# Substitutions in a minibinder against a Ruminococcus conserved domain protein

The surface that the binder covered on its target, a conserved domain protein from Ruminococcus, was largely helical and lay in the C-terminal part of the sequence shown. It mixed exposed nonpolar side chains with acidic and basic ones. All structures and changes in binding described here came from computation, not from experiment.

Target sequence: MRDRCFEISHISEGSISGFLRDDEREIFFDNGSGEDFIDDFMLAVLTVAGIHPAVEHRESFWAELEPMMAKWAFFGSNSRIRVTVTTYDNSRTVQERSESLTLDKETLMRDVAEVLGEVLEKFGLCGYRHEWGHEFPLSLYLQLKDAVSRSAKTSLTKQISANENMGMPADGSVLSEELSLI

Starting binder, 67 residues: PTIEEKVRKAFEENNGGLYVPDSLPITVIDGLEFLKSKGVPDKRLDEILDKIVSKNLKELDEIKKQQ

This is the structural model for those sequences.
């Protein structure tokens, strides 16, 4: 198994932490319950991947990075997503540091879906809210799973068509099977 | 009945007297509505809702015991 470009390290005691990484660097997040980092992160990913309708050319949001603040900005291309995280003081006026990652779009989508699926399996909807204070972003998660499934579905549809001559037909939706993890 | 009606009824009938924050049914409604828009049949949505409610009632009961 390869290392994932996105990981959630802890969800407990009103906070959530983890990281985003490429081959060269890691950018950490550590957020209390004031802002919903995961919801903002998923909206940005889905928007620059062209799945969620965008209202802006790029997605950006503010996040805590104790004791400072960070601005996360996402820029998409056909196959890649650039993520830039700029650290500021709490006044949001004095820039301290800026870092960028460039990630393969499909790899990021797959890794985020895998990590959130594991979180949902471990905590459930109520457990997630209990440990952090925000609701699990179910609709965004399902949108992401659908997008990942459509990519895999192209390959699986060819294999399933070959196998349907031999067995019981499935309902044809890979998404329904993945929902069994809820 | 609408997805919203089904979800709210399911949580109201199965909360076991526990408080359920309104954001939880809303989250489930939004998820099931997305699935319906992708062609998931109503019978499957009902099954998914049943799983969600059962799992979350167990978790709410565990949380209540800790208090």
């Amino acid at each position: 198994m390869r290392d994932r470009c996105f990981e959630i390290s802890h969800i407990s005691e009103g906070s959530i932490s983890g990281f985003l990484r490429d081959d060269e660097r890691e950018i950490f997040f550590d957020n209390g319950s004031g802002e919903d980092f995961i919801d903002d992160f998923m909206l940005a990913v889905l928007t620059v991947a062209g799945i969620h309708p965008a209202v802006e050319h790029r997605e950006s949001f503010w996040a805590e990075l104790e004791p400072m603040m960070a601005k996360w900005a996402f820029f998409g291309s056909n196959s890649r997503i650039r993520v830039t995280v700029t650290t500021y003081d709490n006044s949001r006026t004095v820039q301290e540091r800026s870092e960028s990652l460039t990630l393969d779009k499909e790899t990021l989508m797959r890794d985020v879906a895998e990590v959130l699926g594991e979180v949902l399996e471990k905590f459930g909807l109520c457990g997630y809210r209990h440990e952090w204070g925000h609701e699990f972003p179910l609709s965004l998660y399902l949108q992401l799973k659908d997008a990942v499934s459509r990519s895999a579905k192209t390959s699986l549809t060819k294999q399933i068509s070959a196998n349907e001559n031999m067995g019981m037909p499935a309902d044809g939706s890979v998404l329904s099977e993945e929902l069994s993890l809820i | 009945p609408t997805i919203e009606e089904k979800v709210r009824k399911a949580f109201e009938e199965n909360n076991g007297g526990l408080y359920v924050p309104d954001s939880l049914p809303i989250t489930v409604i939004d998820g099931l509505e997305f699935l319906k828009s992708k062609g998931v049949p109503d019978k499957r949505l009902d099954e998914i809702l049943d799983k969600i409610v059962s799992k979350n009632l167990k978790e709410l009961d565990e949380i209540k015991k800790q208090q």

In the starting model, the binder's second helix set S23 and L24 against target E135 and L125, while P21, in the preceding loop, rested on target R129. Further along, binder F34 and L35 met target L142 and its neighbors, and binder K38 formed a salt bridge with target D146. The third helix placed I48 on target L179, I52 on I182, and N56, E59 and L60 around C126, with I63 reaching H130.

Each mutant was made from, and compared with, the best design up to that point, called the current lead. All substitutions were in the binder.

## N56->V

The N56->V substitution was predicted to be helpful. Both side chains lay against target C126 from the third helix, but valine offered a wholly nonpolar surface, which probably suited cysteine better than a partly buried amide did. Elsewhere, binder T27 gained contact with target L138 and binder I63 with C126, while binder L24 lost its backbone hydrogen bond to E135. This mutant became the current lead.

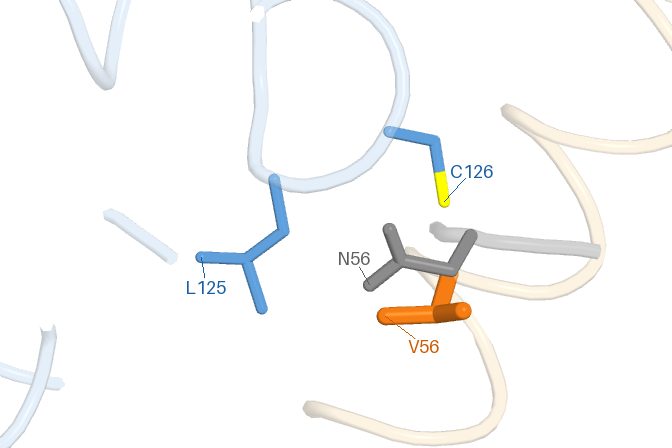
N56->V beside target L125 and C126, with the old side chain in gray, the new one in orange and target residues in blue. Each close-up shows one of several predicted models, with close polar atoms joined by dashes; some don't hold up in repeat predictions, and the text doesn't count them.

## D30->K

Predicted affinity was essentially unchanged by D30->K. Aspartate and lysine at this second-helix position both only grazed target S139, so the charge reversal apparently had little to act on. Binder T27 lost its contact with target L138 without evident cost. The substitution was not kept.

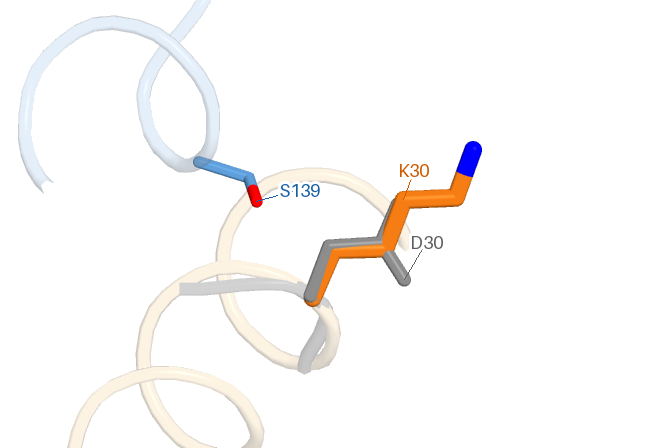
D30->K and target S139.

## R44->N

R44->N was predicted to be harmless. The arginine, in the third helix, had only brushed target S176, and asparagine made no consistent contact, suggesting that little had depended on the longer side chain. Binder V56 picked up contact with target L125, but with no overall gain the current lead stood.

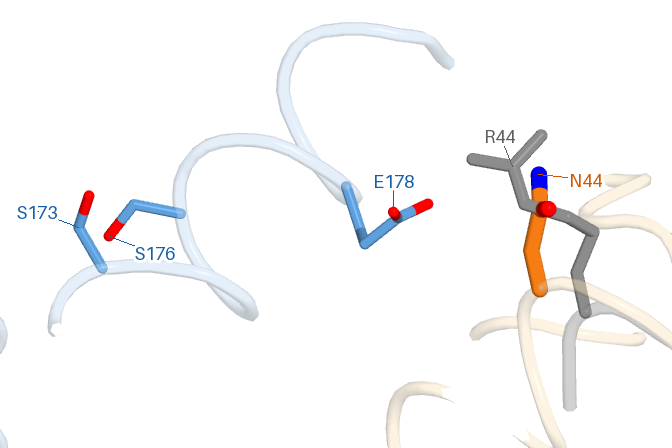
R44->N with target S173, S176 and E178.

## S23->L

The S23->L mutant scored level with the current lead. Serine had both touched target E135 and hydrogen-bonded to it, whereas leucine kept only the packing. Either the hydrogen bond was worth little, as is common where water competes, or the larger side chain made up for it. Serine was retained.

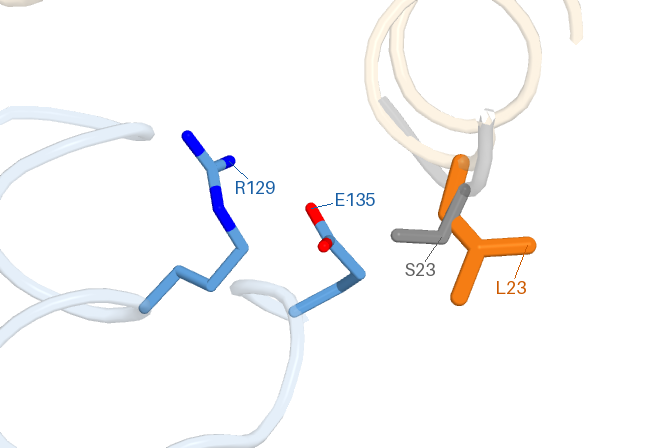
S23->L near target R129 and E135.

## L24->M

With L24->M, predicted affinity was lower. Leucine in the second helix had rested on target L125, and methionine reached both L125 and C126. The wider reach did not pay, perhaps because a flexible chain costs more to hold in place than leucine and fitted this patch less snugly. The substitution was dropped.

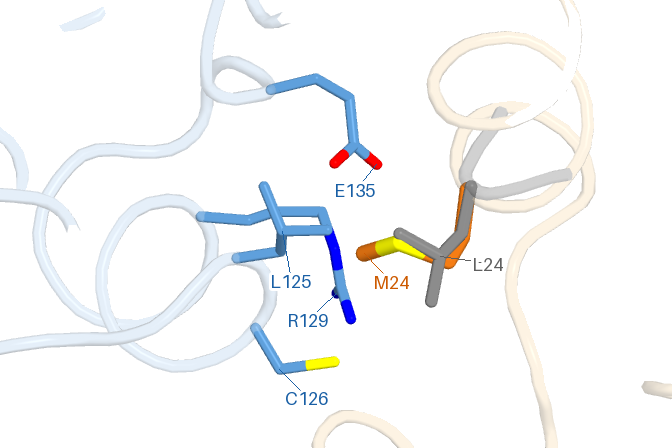
L24->M with target L125, C126, R129 and E135.

## T27->N

T27->N was predicted to be very harmful. Threonine, also in the second helix, had packed against target L138. Asparagine gave up that contact and instead formed hydrogen bonds with target E135 and the backbone of F136. A likely reading was that these bonds merely replaced bonds to water and could not repay the loss of threonine's compact, partly nonpolar fit. T27 stayed.

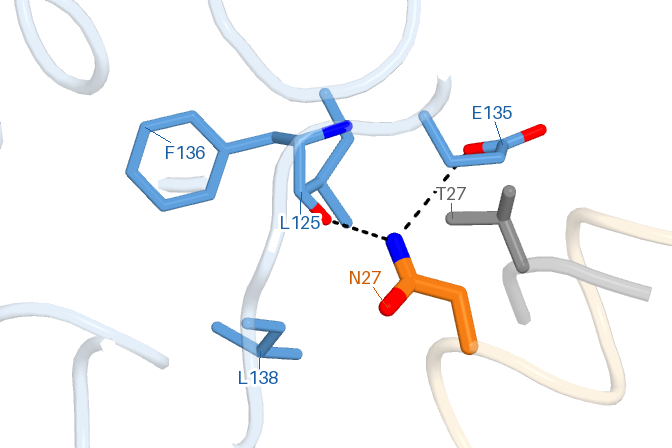
T27->N among target L125, E135, F136 and L138.

## S23->N

S23->N left predicted affinity about where it was. Like leucine, asparagine touched target E135 without reproducing the serine's hydrogen bond. Since a polar and a nonpolar replacement were both tolerated, that bond appeared dispensable. The current lead was unchanged.

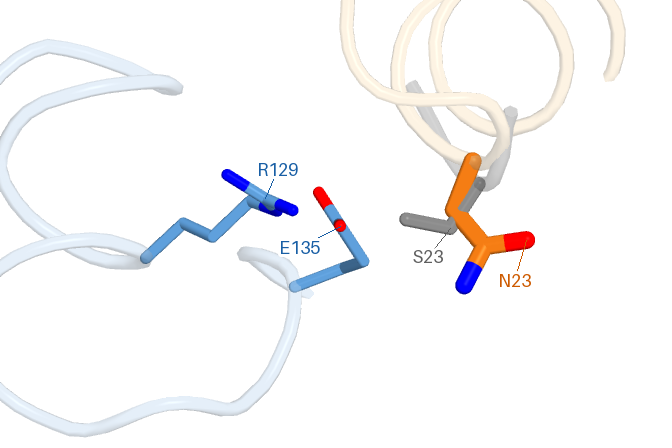
S23->N near target R129 and E135.

## K55->I

The K55->I mutant scored below the current lead. From the third helix, lysine had hydrogen-bonded to the backbone of target L181 and lain along I182, at the end of the target chain. Isoleucine lost the bond and scarcely reached I182. It may have been a poor match for a site that left its nonpolar surface largely uncovered, although the lost contacts alone did not establish the cause. It was not adopted.

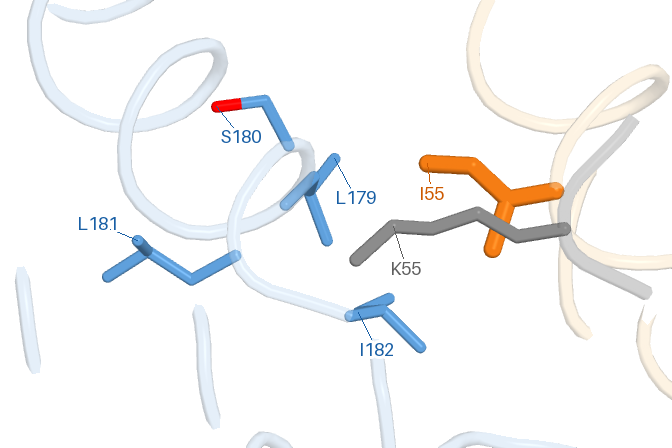
K55->I alongside target L179, S180, L181 and I182.

## R44->N + E59->M

Together, R44->N + E59->M were predicted to be harmful. N44 again lost the arginine's marginal contact with target S176. In the current lead, binder E59 had touched target G124 and C126 and hydrogen-bonded to the backbone of L125 and C126, whereas methionine kept only the packing on C126.

Because R44->N alone had been neutral, E59->M was the probable cause. A carboxylate can satisfy exposed backbone NH groups near the start of a helix, a role that methionine fills poorly. Neither substitution was carried forward.

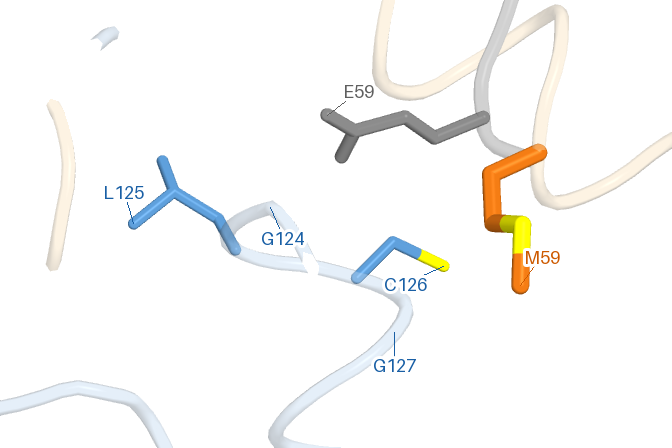
E59->M with target G124, L125, C126 and G127.

## N15->K

Predicted affinity was higher with N15->K. The position lay in a binder loop, and neither residue made lasting contact with the target, so the contacts did not explain the gain. An effect on loop conformation or long-range electrostatics was possible. The mutant, carrying K15 and V56, became the current lead.

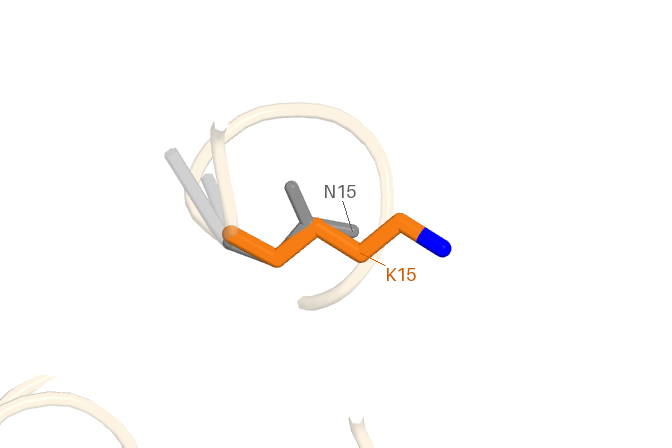
N15->K, with no target residue close enough to be drawn.

## G31->A + V56->D

The G31->A + V56->D mutant scored far below the current lead. In the second helix, glycine had lightly approached target L138, S139 and L142, and alanine pressed on L138. Aspartate stayed against target L125 and C126, as valine had. Binder L24 traded contact with target E135 for L125, and binder E59 lost its packing on C126.

Placing a charge against leucine and cysteine was probably costly, consistent with the earlier preference for valine over asparagine. The added methyl group at position 31 might also have crowded the interface, and the two effects could not be separated. Both substitutions were discarded.

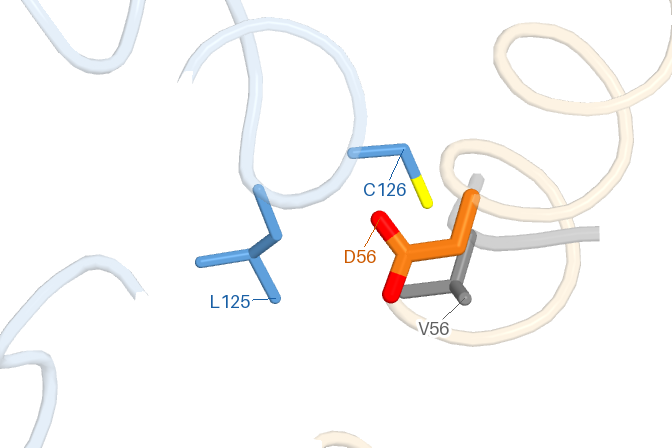
V56->D against target L125 and C126.

## I48->F + V56->T

I48->F + V56->T lowered predicted affinity. In the current lead, binder I48 had only skimmed target L179, while phenylalanine packed against both L179 and I182. Threonine, however, drew back from target L125 and C126. Binder T27 gained contact with target L125, and binder R44 met S176 and hydrogen-bonded to its backbone. Contacts of binder L24 with target E135 and binder K55 with target I182 were lost.

The hydroxyl at position 56 may have loosened the nonpolar fit, or the bulky ring may have displaced neighboring residues. Neither substitution was tested alone, and neither was kept.

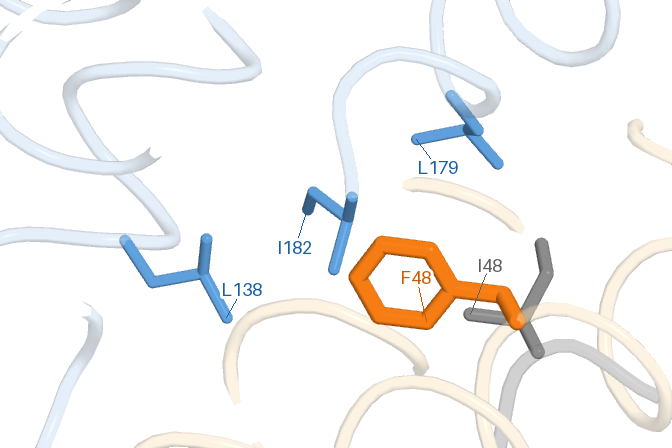
I48->F with target L138, L179 and I182.

## D30->K with K15 present

Repeated on the lead that now carried K15, D30->K was again predicted to be harmless. Both residues remained at the fringe of target S139, supporting the view that charge mattered little here. D30 was retained.

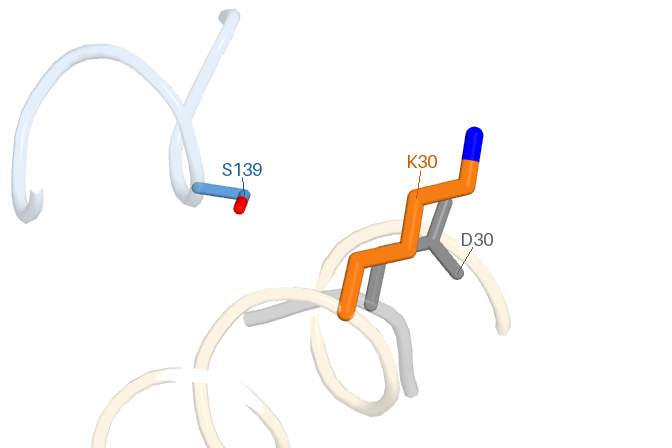
D30->K next to target S139.

## P25->K + K64->E

The P25->K + K64->E mutant scored above the current lead. Neither position, in the second and third helices respectively, held a steady target contact before or after. Nevertheless, binder L24 gained packing on target L125 and a backbone hydrogen bond to E135, and binder K55 gained one to the backbone of L181.

The benefit was presumably indirect. Removing proline might have let the neighboring L24 settle differently, or the new charges might have stabilized the helices, but neither substitution could be credited alone. Both were carried forward in the new lead.

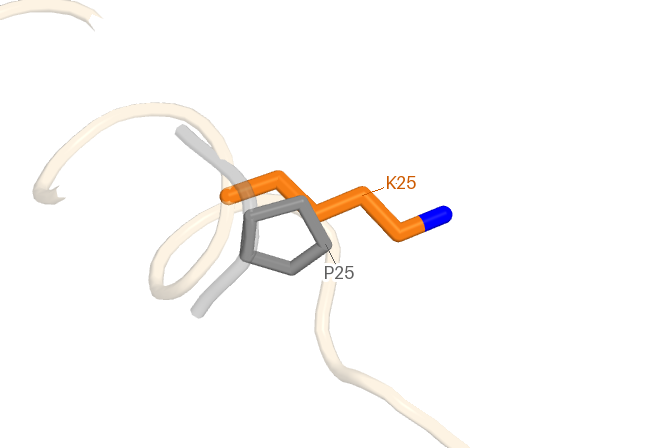
P25->K, with no target residue near enough to be shown.

## K55->E

K55->E made no clear difference to predicted affinity. Glutamate lost the lysine's hydrogen bond to the backbone of target L181 and made no stable contact of its own. The binder also shifted on the target, which complicated the comparison. That bond was apparently not essential, so the earlier penalty for isoleucine may have reflected its nonpolar, branched character instead. K55 was retained.

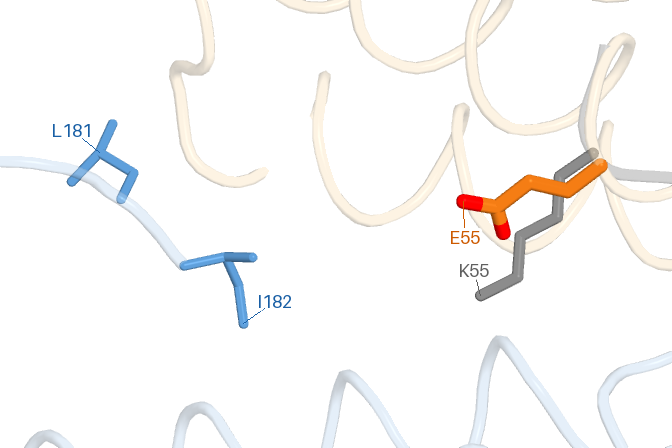
K55->E near target L181 and I182.

## N15->K + P25->K + N56->V + K64->E

The best design overall carried these four substitutions. Its predicted affinity was far higher than that of the starting binder, and its interface was modelled with confidence. Of the substituted residues, only V56 consistently touched the target.

Final binder: PTIEEKVRKAFEENKGGLYVPDSLKITVIDGLEFLKSKGVPDKRLDEILDKIVSKVLKELDEIEKQQ

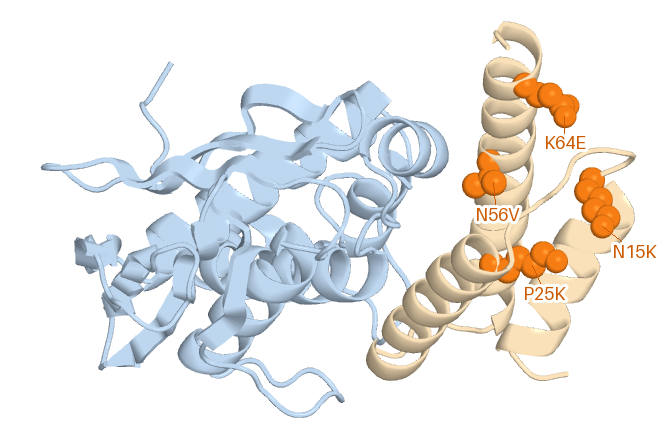
The whole final complex, with the target in pale blue, the binder in pale orange and the side chains that differ from the start as orange spheres.

## What the target wants from a binder

The predictions favored compact, nonpolar packing on target L125, C126 and L138, with leucine at binder position 24, valine at 56 and threonine at 27. They also appeared to favor glutamate at 59, where it could hydrogen-bond to the target backbone at C126.

Several other residues carried the final interface but were never varied. Binder L60 and I63 covered target C126, with I63 extending to H130, and binder P21 rested on R129. Binder F34 lay across target L142, Q143 and D146, and binder L35 across L142 and L179. Binder K38 paired with target D146, despite the like charge of R150 nearby.

The models disfavored methionine at 24, asparagine at 27, isoleucine at 55 and probably methionine at 59. Polar or charged residues at 56 also looked unfavorable, although aspartate and threonine were tried only alongside other substitutions. Positions 23, 30 and 44 tolerated the replacements tested, and 55 accepted either charge. Away from the interface, the predictions favored K15 and the pair K25 and E64. Extra contacts were no guide in themselves, since both M24 and N27 added some and lowered predicted affinity.